Interviewer: The target is a bacterial putative restriction endonuclease domain-containing protein.

Target sequence: MARIALHSILCYKMQYSSCIIALCLPWRIYLAMAAYMAFHNKEMGILCITKLFYYSIKKGCVTMPLPQREDYTIEDIYALPEGTRAELIDGQIYYMAPPTRKHQDIVGALYRKIADYIDSKGGSCKTYVSPFAVFLNENDKNYVEPDISVICDSSKLNDKGCTGAPDWIIEIVSPGSRRMDYFTKLFKYRTAGVREYWIVDPLKNFVIVYNFDTSDSEQYTFADTIKAGIYEDLYIDFSKMDF

Starting minibinder: MSKELSEFTKEELEARLQTAMDFEFYLRNNPPTSPQDAAEDFAEGYKELRAQGFSDEEIASLFEELFEKYVLGR

Modelled complex:
Amino acid sequence: MARIALHSILCYKMQYSSCIIALCLPWRIYLAMAAYMAFHNKEMGILCITKLFYYSIKKGCVTMPLPQREDYTIEDIYALPEGTRAELIDGQIYYMAPPTRKHQDIVGALYRKIADYIDSKGGSCKTYVSPFAVFLNENDKNYVEPDISVICDSSKLNDKGCTGAPDWIIEIVSPGSRRMDYFTKLFKYRTAGVREYWIVDPLKNFVIVYNFDTSDSEQYTFADTIKAGIYEDLYIDFSKMDF
Amino acid sequence: MSKELSEFTKEELEARLQTAMDFEFYLRNNPPTSPQDAAEDFAEGYKELRAQGFSDEEIASLFEELFEKYVLGR
């Protein structure tokens, strides 16, 4: 039995499946304390977390129901104050910061390149920039506004936006969106049926291209010429963009 | 939930591996700079790994490795 593995599981399950320790502290503060102790741990941080957990159980914390996670719907997005931008992922609201000038310059340059390519081929795909509503699933728990969306199935388009997965999504990373773009949305877009996902990180001059049709990914810099996998001959060269 | 590896399809095994690699890639490129960021990162990683059928034992083993490597810098 892996002692450290068991300790980590007990601490996490206590957060979500037990009301004893989680009610004594907000779960984020508990996880931060656990990480802080391991951060300063010379070799035994997880063991210290486990001893704290067993000590708290032995002392008998007040038993109260765990606060339920907020479980918002798309109607709650519509109820937000005017001018508020937010996304909804699995019932959780994520507020969006205003974009920077550089972010907008990259979005504009990418939009022009993609839209011009599609027009030059007489293609039926449509390209949109945020704010643009994408209702990823057949439920009311997921609502996103990708920086750029390319939709080639016109039956998904309606007056409210896109119902279902776009063919291609591009997200431009900001300091506050790294976990969202690199991790949370990656899984959400893959399972929703998006075909291609680009993470463009102007802070690192880095681009990662996920092709979900082939289950491949490629890493690039802004010095590279990058092929969009959903098109036969669309190439994006960030080094030629003014931003 | 504990499911033996022989009970996963090839596609499921590939998705499990990809999920673990994506989390490692995230941490490698975005190492947490505070205990709060680390806690949020690993809570999100736990959610996604559980969705791919990882057992608590598998996740804890992975998290120990990733925490030492990218949080403690070892």

All structures and binding outcomes here are computed predictions, with no experiment behind them.

The first trial is L72→M, in the binder's third helix. What happens?

Designer: L72 only grazes target A38. With methionine, predicted affinity is about the same, so the starting design remains the incumbent. The pose shifts and M72 rests against target I46, apparently without adding much.

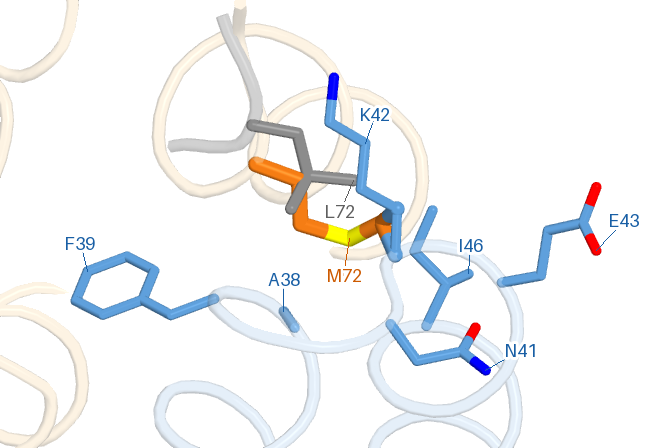
L72→M with target A38, F39 and I46; the old side chain is gray, the new one orange and target residues blue. Dashes in these pictures mark polar contacts in a single prediction; a bond that most other predictions lack is treated as absent in the text.

Interviewer: What about D41→V, in the second helix?

Designer: D41 forms a salt bridge with target R179. The valine variant is a poorer predicted binder and is set aside. It has no reliable modelled pose, but losing the charge pair is a plausible cause.

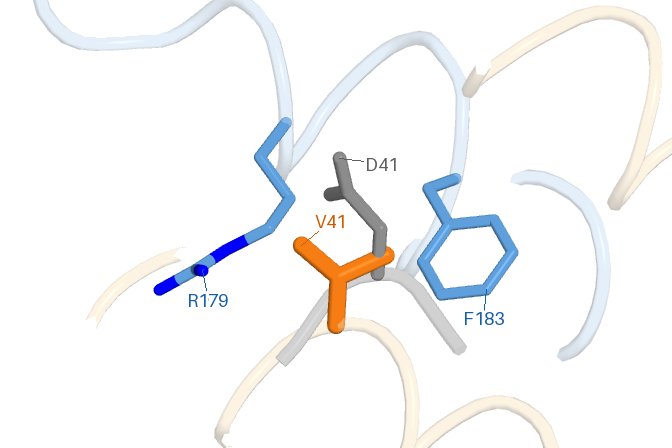
D41→V with target R179 and F183.

Interviewer: And Y46→E, further along that helix?

Designer: Y46 has no consistent partner on the target at this stage. Predicted binding hardly changes, and the incumbent stays. In a shifted pose, E46 just brushes target Y16 and L25, probably too lightly to matter.

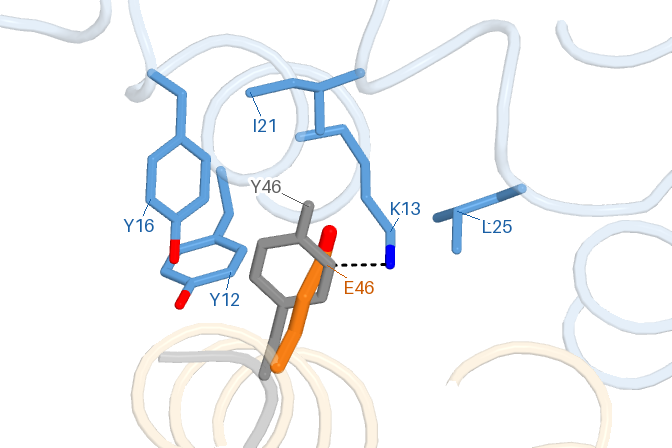
Y46→E with target Y16 and L25.

Interviewer: How does N30→D fare?

Designer: N30, in the loop after the first helix, hydrogen-bonds to target R178 and lies against it. The mutation brings a large predicted loss and is dropped. Aspartate might seem a natural partner for arginine, yet no dependable pose emerges. The neutral amide, which can donate hydrogen bonds, may be needed, though the contacts don't settle why.

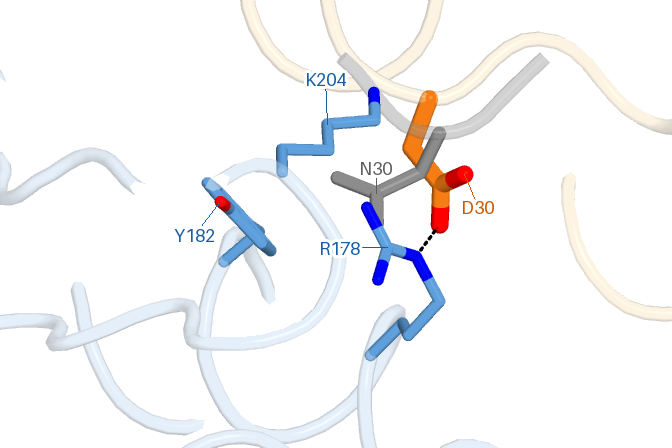
N30→D with target R178, Y182 and K204.

Interviewer: What does N29→E do next door?

Designer: N29, at the end of the first helix, has a backbone hydrogen bond with target K204. Predicted affinity increases, and this variant becomes the incumbent. E29 keeps that bond and adds a salt bridge to K204, the likely source of the gain. The pose also shifts, bringing binder F67 against target L31.

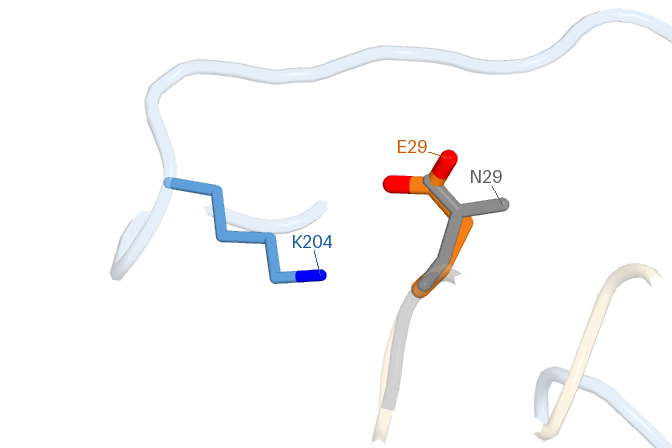
N29→E with target K204, the old binder overlaid on the new pose.

Interviewer: With E29 carried forward, what comes of E48→Y?

Designer: E48, in the second helix, lies against target F183 and F187. Tyrosine gives a large predicted gain and joins E29 in the incumbent. Y48 keeps both contacts, also packs against target T184 and K188, and hydrogen-bonds to target D90. A ring probably suits this aromatic patch better than a carboxylate, while the hydroxyl reaches a polar partner. As the pose adjusts, binder D22 trades target F187 for F183, binder Q52 meets F187, and binder F63 leaves target F53.

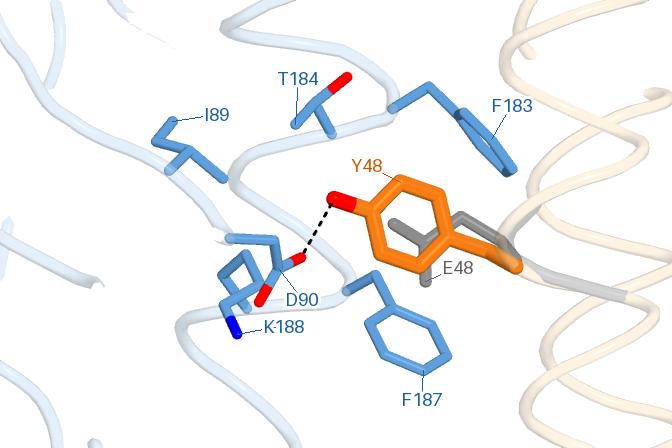
E48→Y with target D90, F183, T184, F187 and K188, the old binder overlaid on the new pose.

Interviewer: And Y48→Q at the same position?

Designer: Y48 spans that patch and bonds to target D90. The glutamine variant is expected to be a weaker binder, so tyrosine stays. Q48 retains only target F183 and F187, which suggests that the ring's breadth and its hydroxyl matter. New contacts from binder E64 and F67 don't make up the difference.

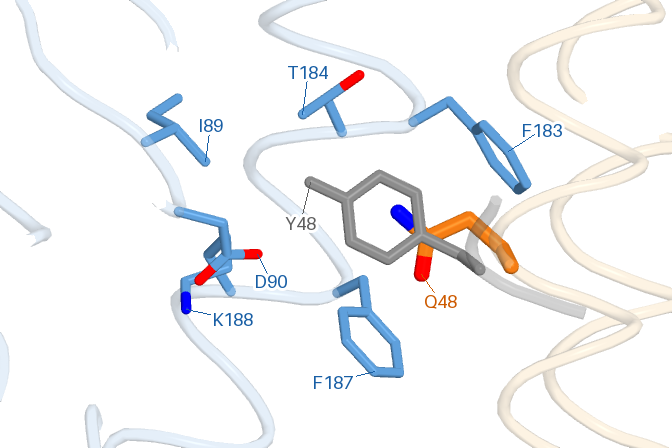
Y48→Q with target D90, F183, T184, F187 and K188.

Interviewer: Back in the first helix, what about Q18→T?

Designer: Q18 leans on target R190. Predicted affinity holds level, and the incumbent is unchanged. T18 touches the same arginine despite a shift in pose, so this contact seems not to require glutamine's length.

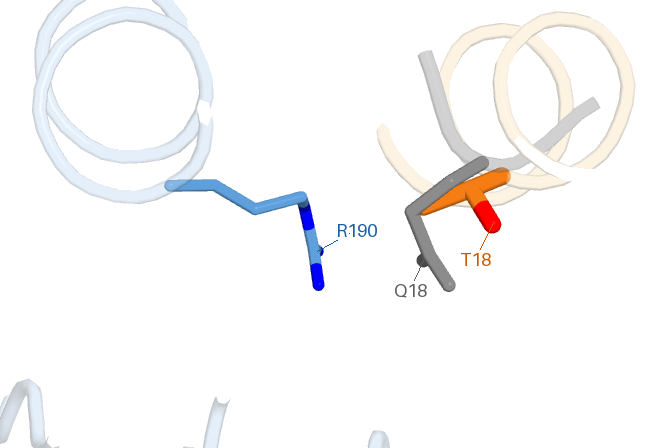
Q18→T with target R190.

Interviewer: K47→E reverses a charge in the second helix. What follows?

Designer: K47 forms salt bridges with target E70 and D90 and packs against the latter. Predicted affinity decreases sharply, so lysine is kept. E47 pairs with target R28 and R69 instead, while binder Y48 loses its bond to D90 and binder T19 leaves target F187. A negative charge beside the target's acidic pair probably disrupts more than the new bridges repay.

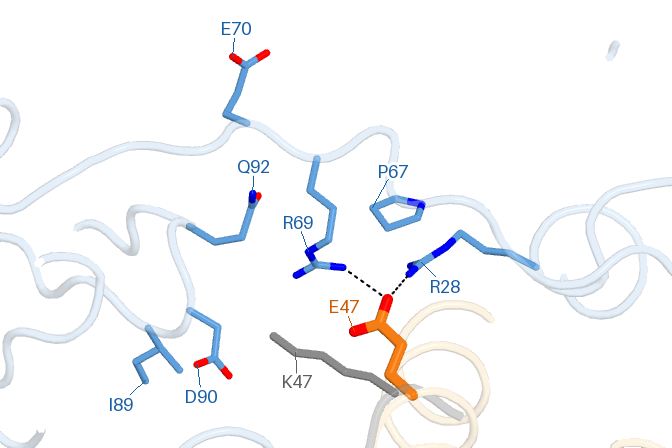
K47→E with target R28, R69, E70 and D90.

Interviewer: How about A60→V, in the third helix?

Designer: A60 touches target I57. There is no clear predicted gain or loss, and alanine stays. V60 also reaches target F53 and Y54, and binder F67 picks up target A38. The contacts don't explain why that extra packing earns nothing.

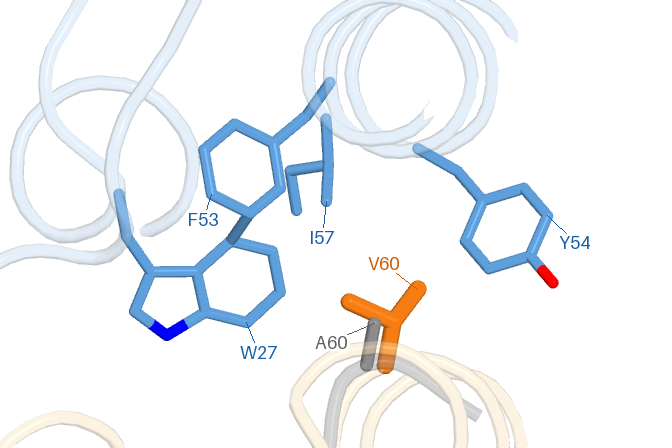
A60→V with target F53, Y54 and I57.

Interviewer: What does Y46→H do?

Designer: In the incumbent's present pose, Y46 rests on target W27. The histidine variant is a comparable predicted binder and isn't adopted. H46 finds no lasting contact, suggesting that this packing contributes little.

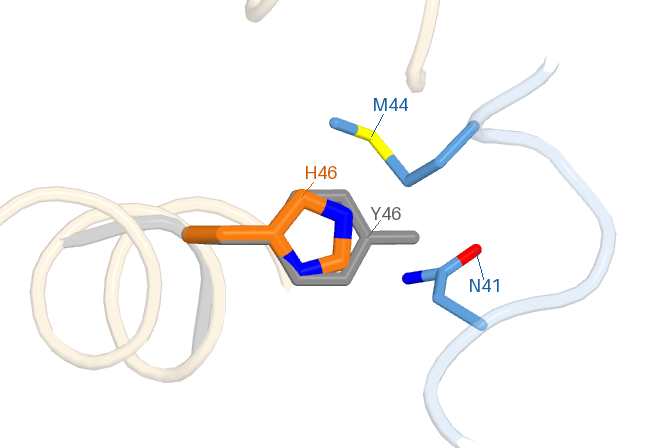
Y46→H with target N41 and M44, the old binder overlaid on the new pose.

Interviewer: And E44→P, also in the second helix?

Designer: E44 packs against target R179 and F183 and hydrogen-bonds to target T184. The variant is a far poorer predicted binder and is discarded. No trustworthy pose is available. Proline cannot make that side-chain bond and lacks the backbone NH a helix relies on, so it may damage both interface and helix.

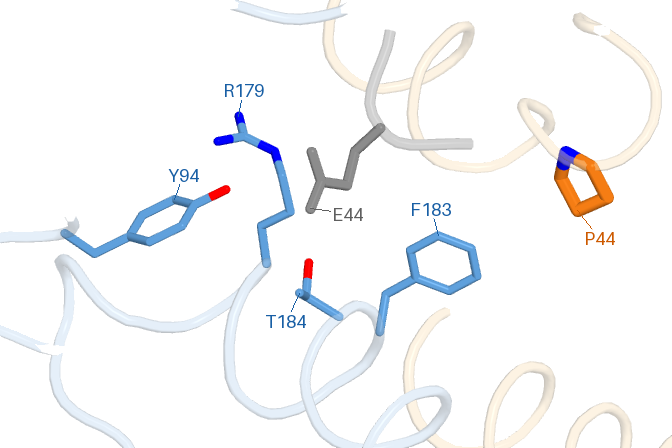
E44→P with target R179, F183 and T184, the variant overlaid on the earlier design's pose.

Interviewer: What happens with E64→Q?

Designer: E64, in the third helix, sits against target Y54. Predicted binding is essentially unchanged, and the incumbent stands. Q64 only skims target T50, so neither the charge nor the old contact appears essential.

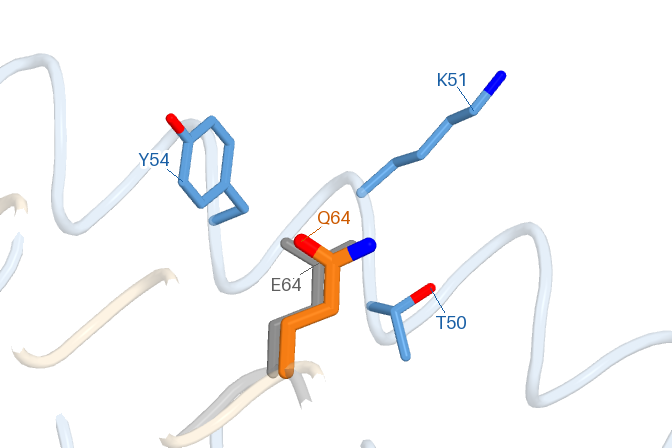
E64→Q with target T50, K51 and Y54.

Interviewer: Returning to binder position 41, how does D41→Y fare?

Designer: D41 still pairs with target R179. The result is a large predicted loss, so aspartate stays. Y41 lies against the arginine but cannot balance its charge, which is probably the main cost. Binder N30 also loses target Y182, and added third-helix contacts don't compensate.

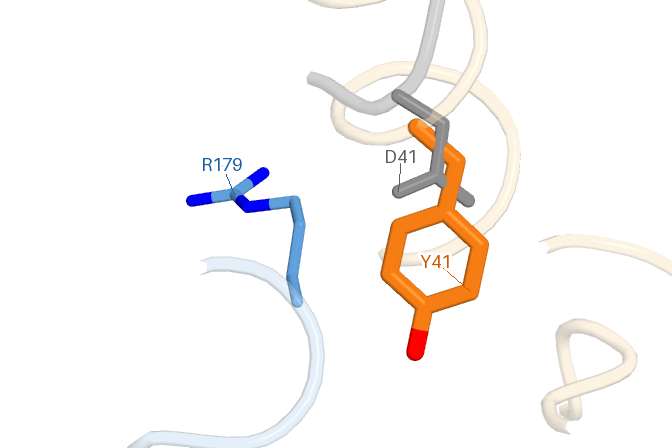
D41→Y with target R179.

Interviewer: What about Y26→F, in the first helix?

Designer: Y26 nestles among target R179, Y182 and F183. Predicted affinity is much the same, and tyrosine is retained. The pose shifts, but F26 keeps those partners, implying that the ring does the work and the hydroxyl is dispensable.

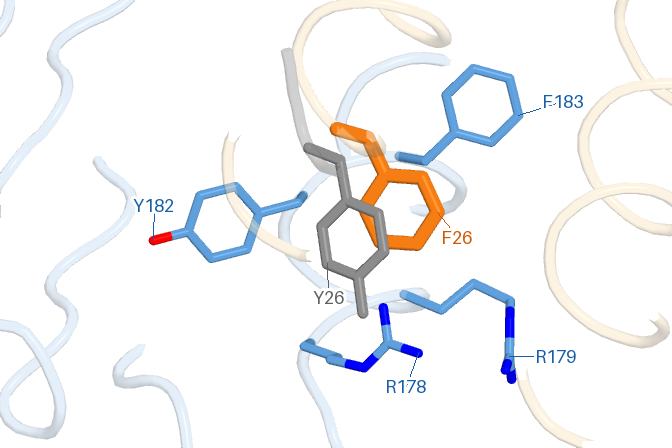
Y26→F with target R179, Y182 and F183.

Interviewer: And D41→F?

Designer: This again replaces the aspartate bridging to target R179. The variant is expected to be a much weaker binder and is not kept. F41 settles on target F183 in a shifted pose, and binder Q18, D22 and N30 each lose some packing. Binder D37 now bridges to R179 and binder F23 reaches target F187, without rescuing it. Valine, tyrosine and phenylalanine all remove the negative charge at position 41, the likeliest common cause.

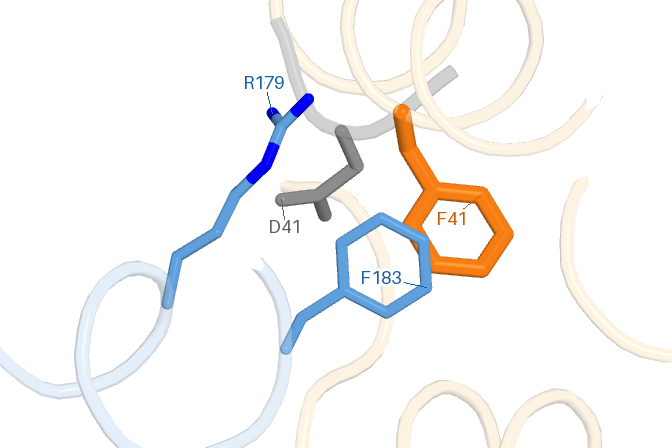
D41→F with target R179 and F183.

Interviewer: Which design comes out best overall?

Designer: The one carrying N29→E + E48→Y. It is a far better predicted binder than the start, with a confidently modelled interface.

Final sequence: MSKELSEFTKEELEARLQTAMDFEFYLRENPPTSPQDAAEDFAEGYKYLRAQGFSDEEIASLFEELFEKYVLGR

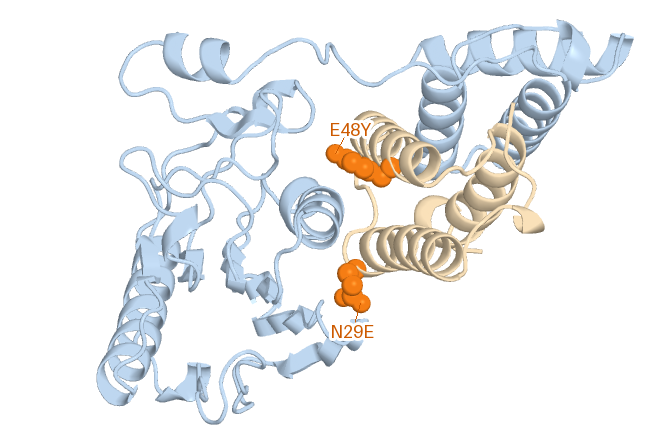
The whole final complex, with the target pale blue, the binder pale orange and the side chains from N29→E + E48→Y as orange spheres.

Interviewer: What does this target want from a binder?

Designer: The predictions favor aromatic packing on the target helix bearing Y182, F183 and F187, supplied by binder F23, F25, Y26 and Y48. Either tyrosine or phenylalanine serves at position 26, whereas at 48 tyrosine beats both glutamate and glutamine.

Around that patch, they favor matched charges: binder E29 with target K204, binder D41 with target R179, and binder K47 with target E70 and D90. They also favor keeping binder N30 and E44, which hydrogen-bond to target R178 and T184, respectively.

The changes to avoid, on these predictions, are hydrophobic or aromatic replacements at binder position 41, an acid at 30 or 47, and proline at 44. Binder positions 18, 46, 60, 64 and 72 tolerate the mutations tried but gain nothing clear from them, even where contacts are added.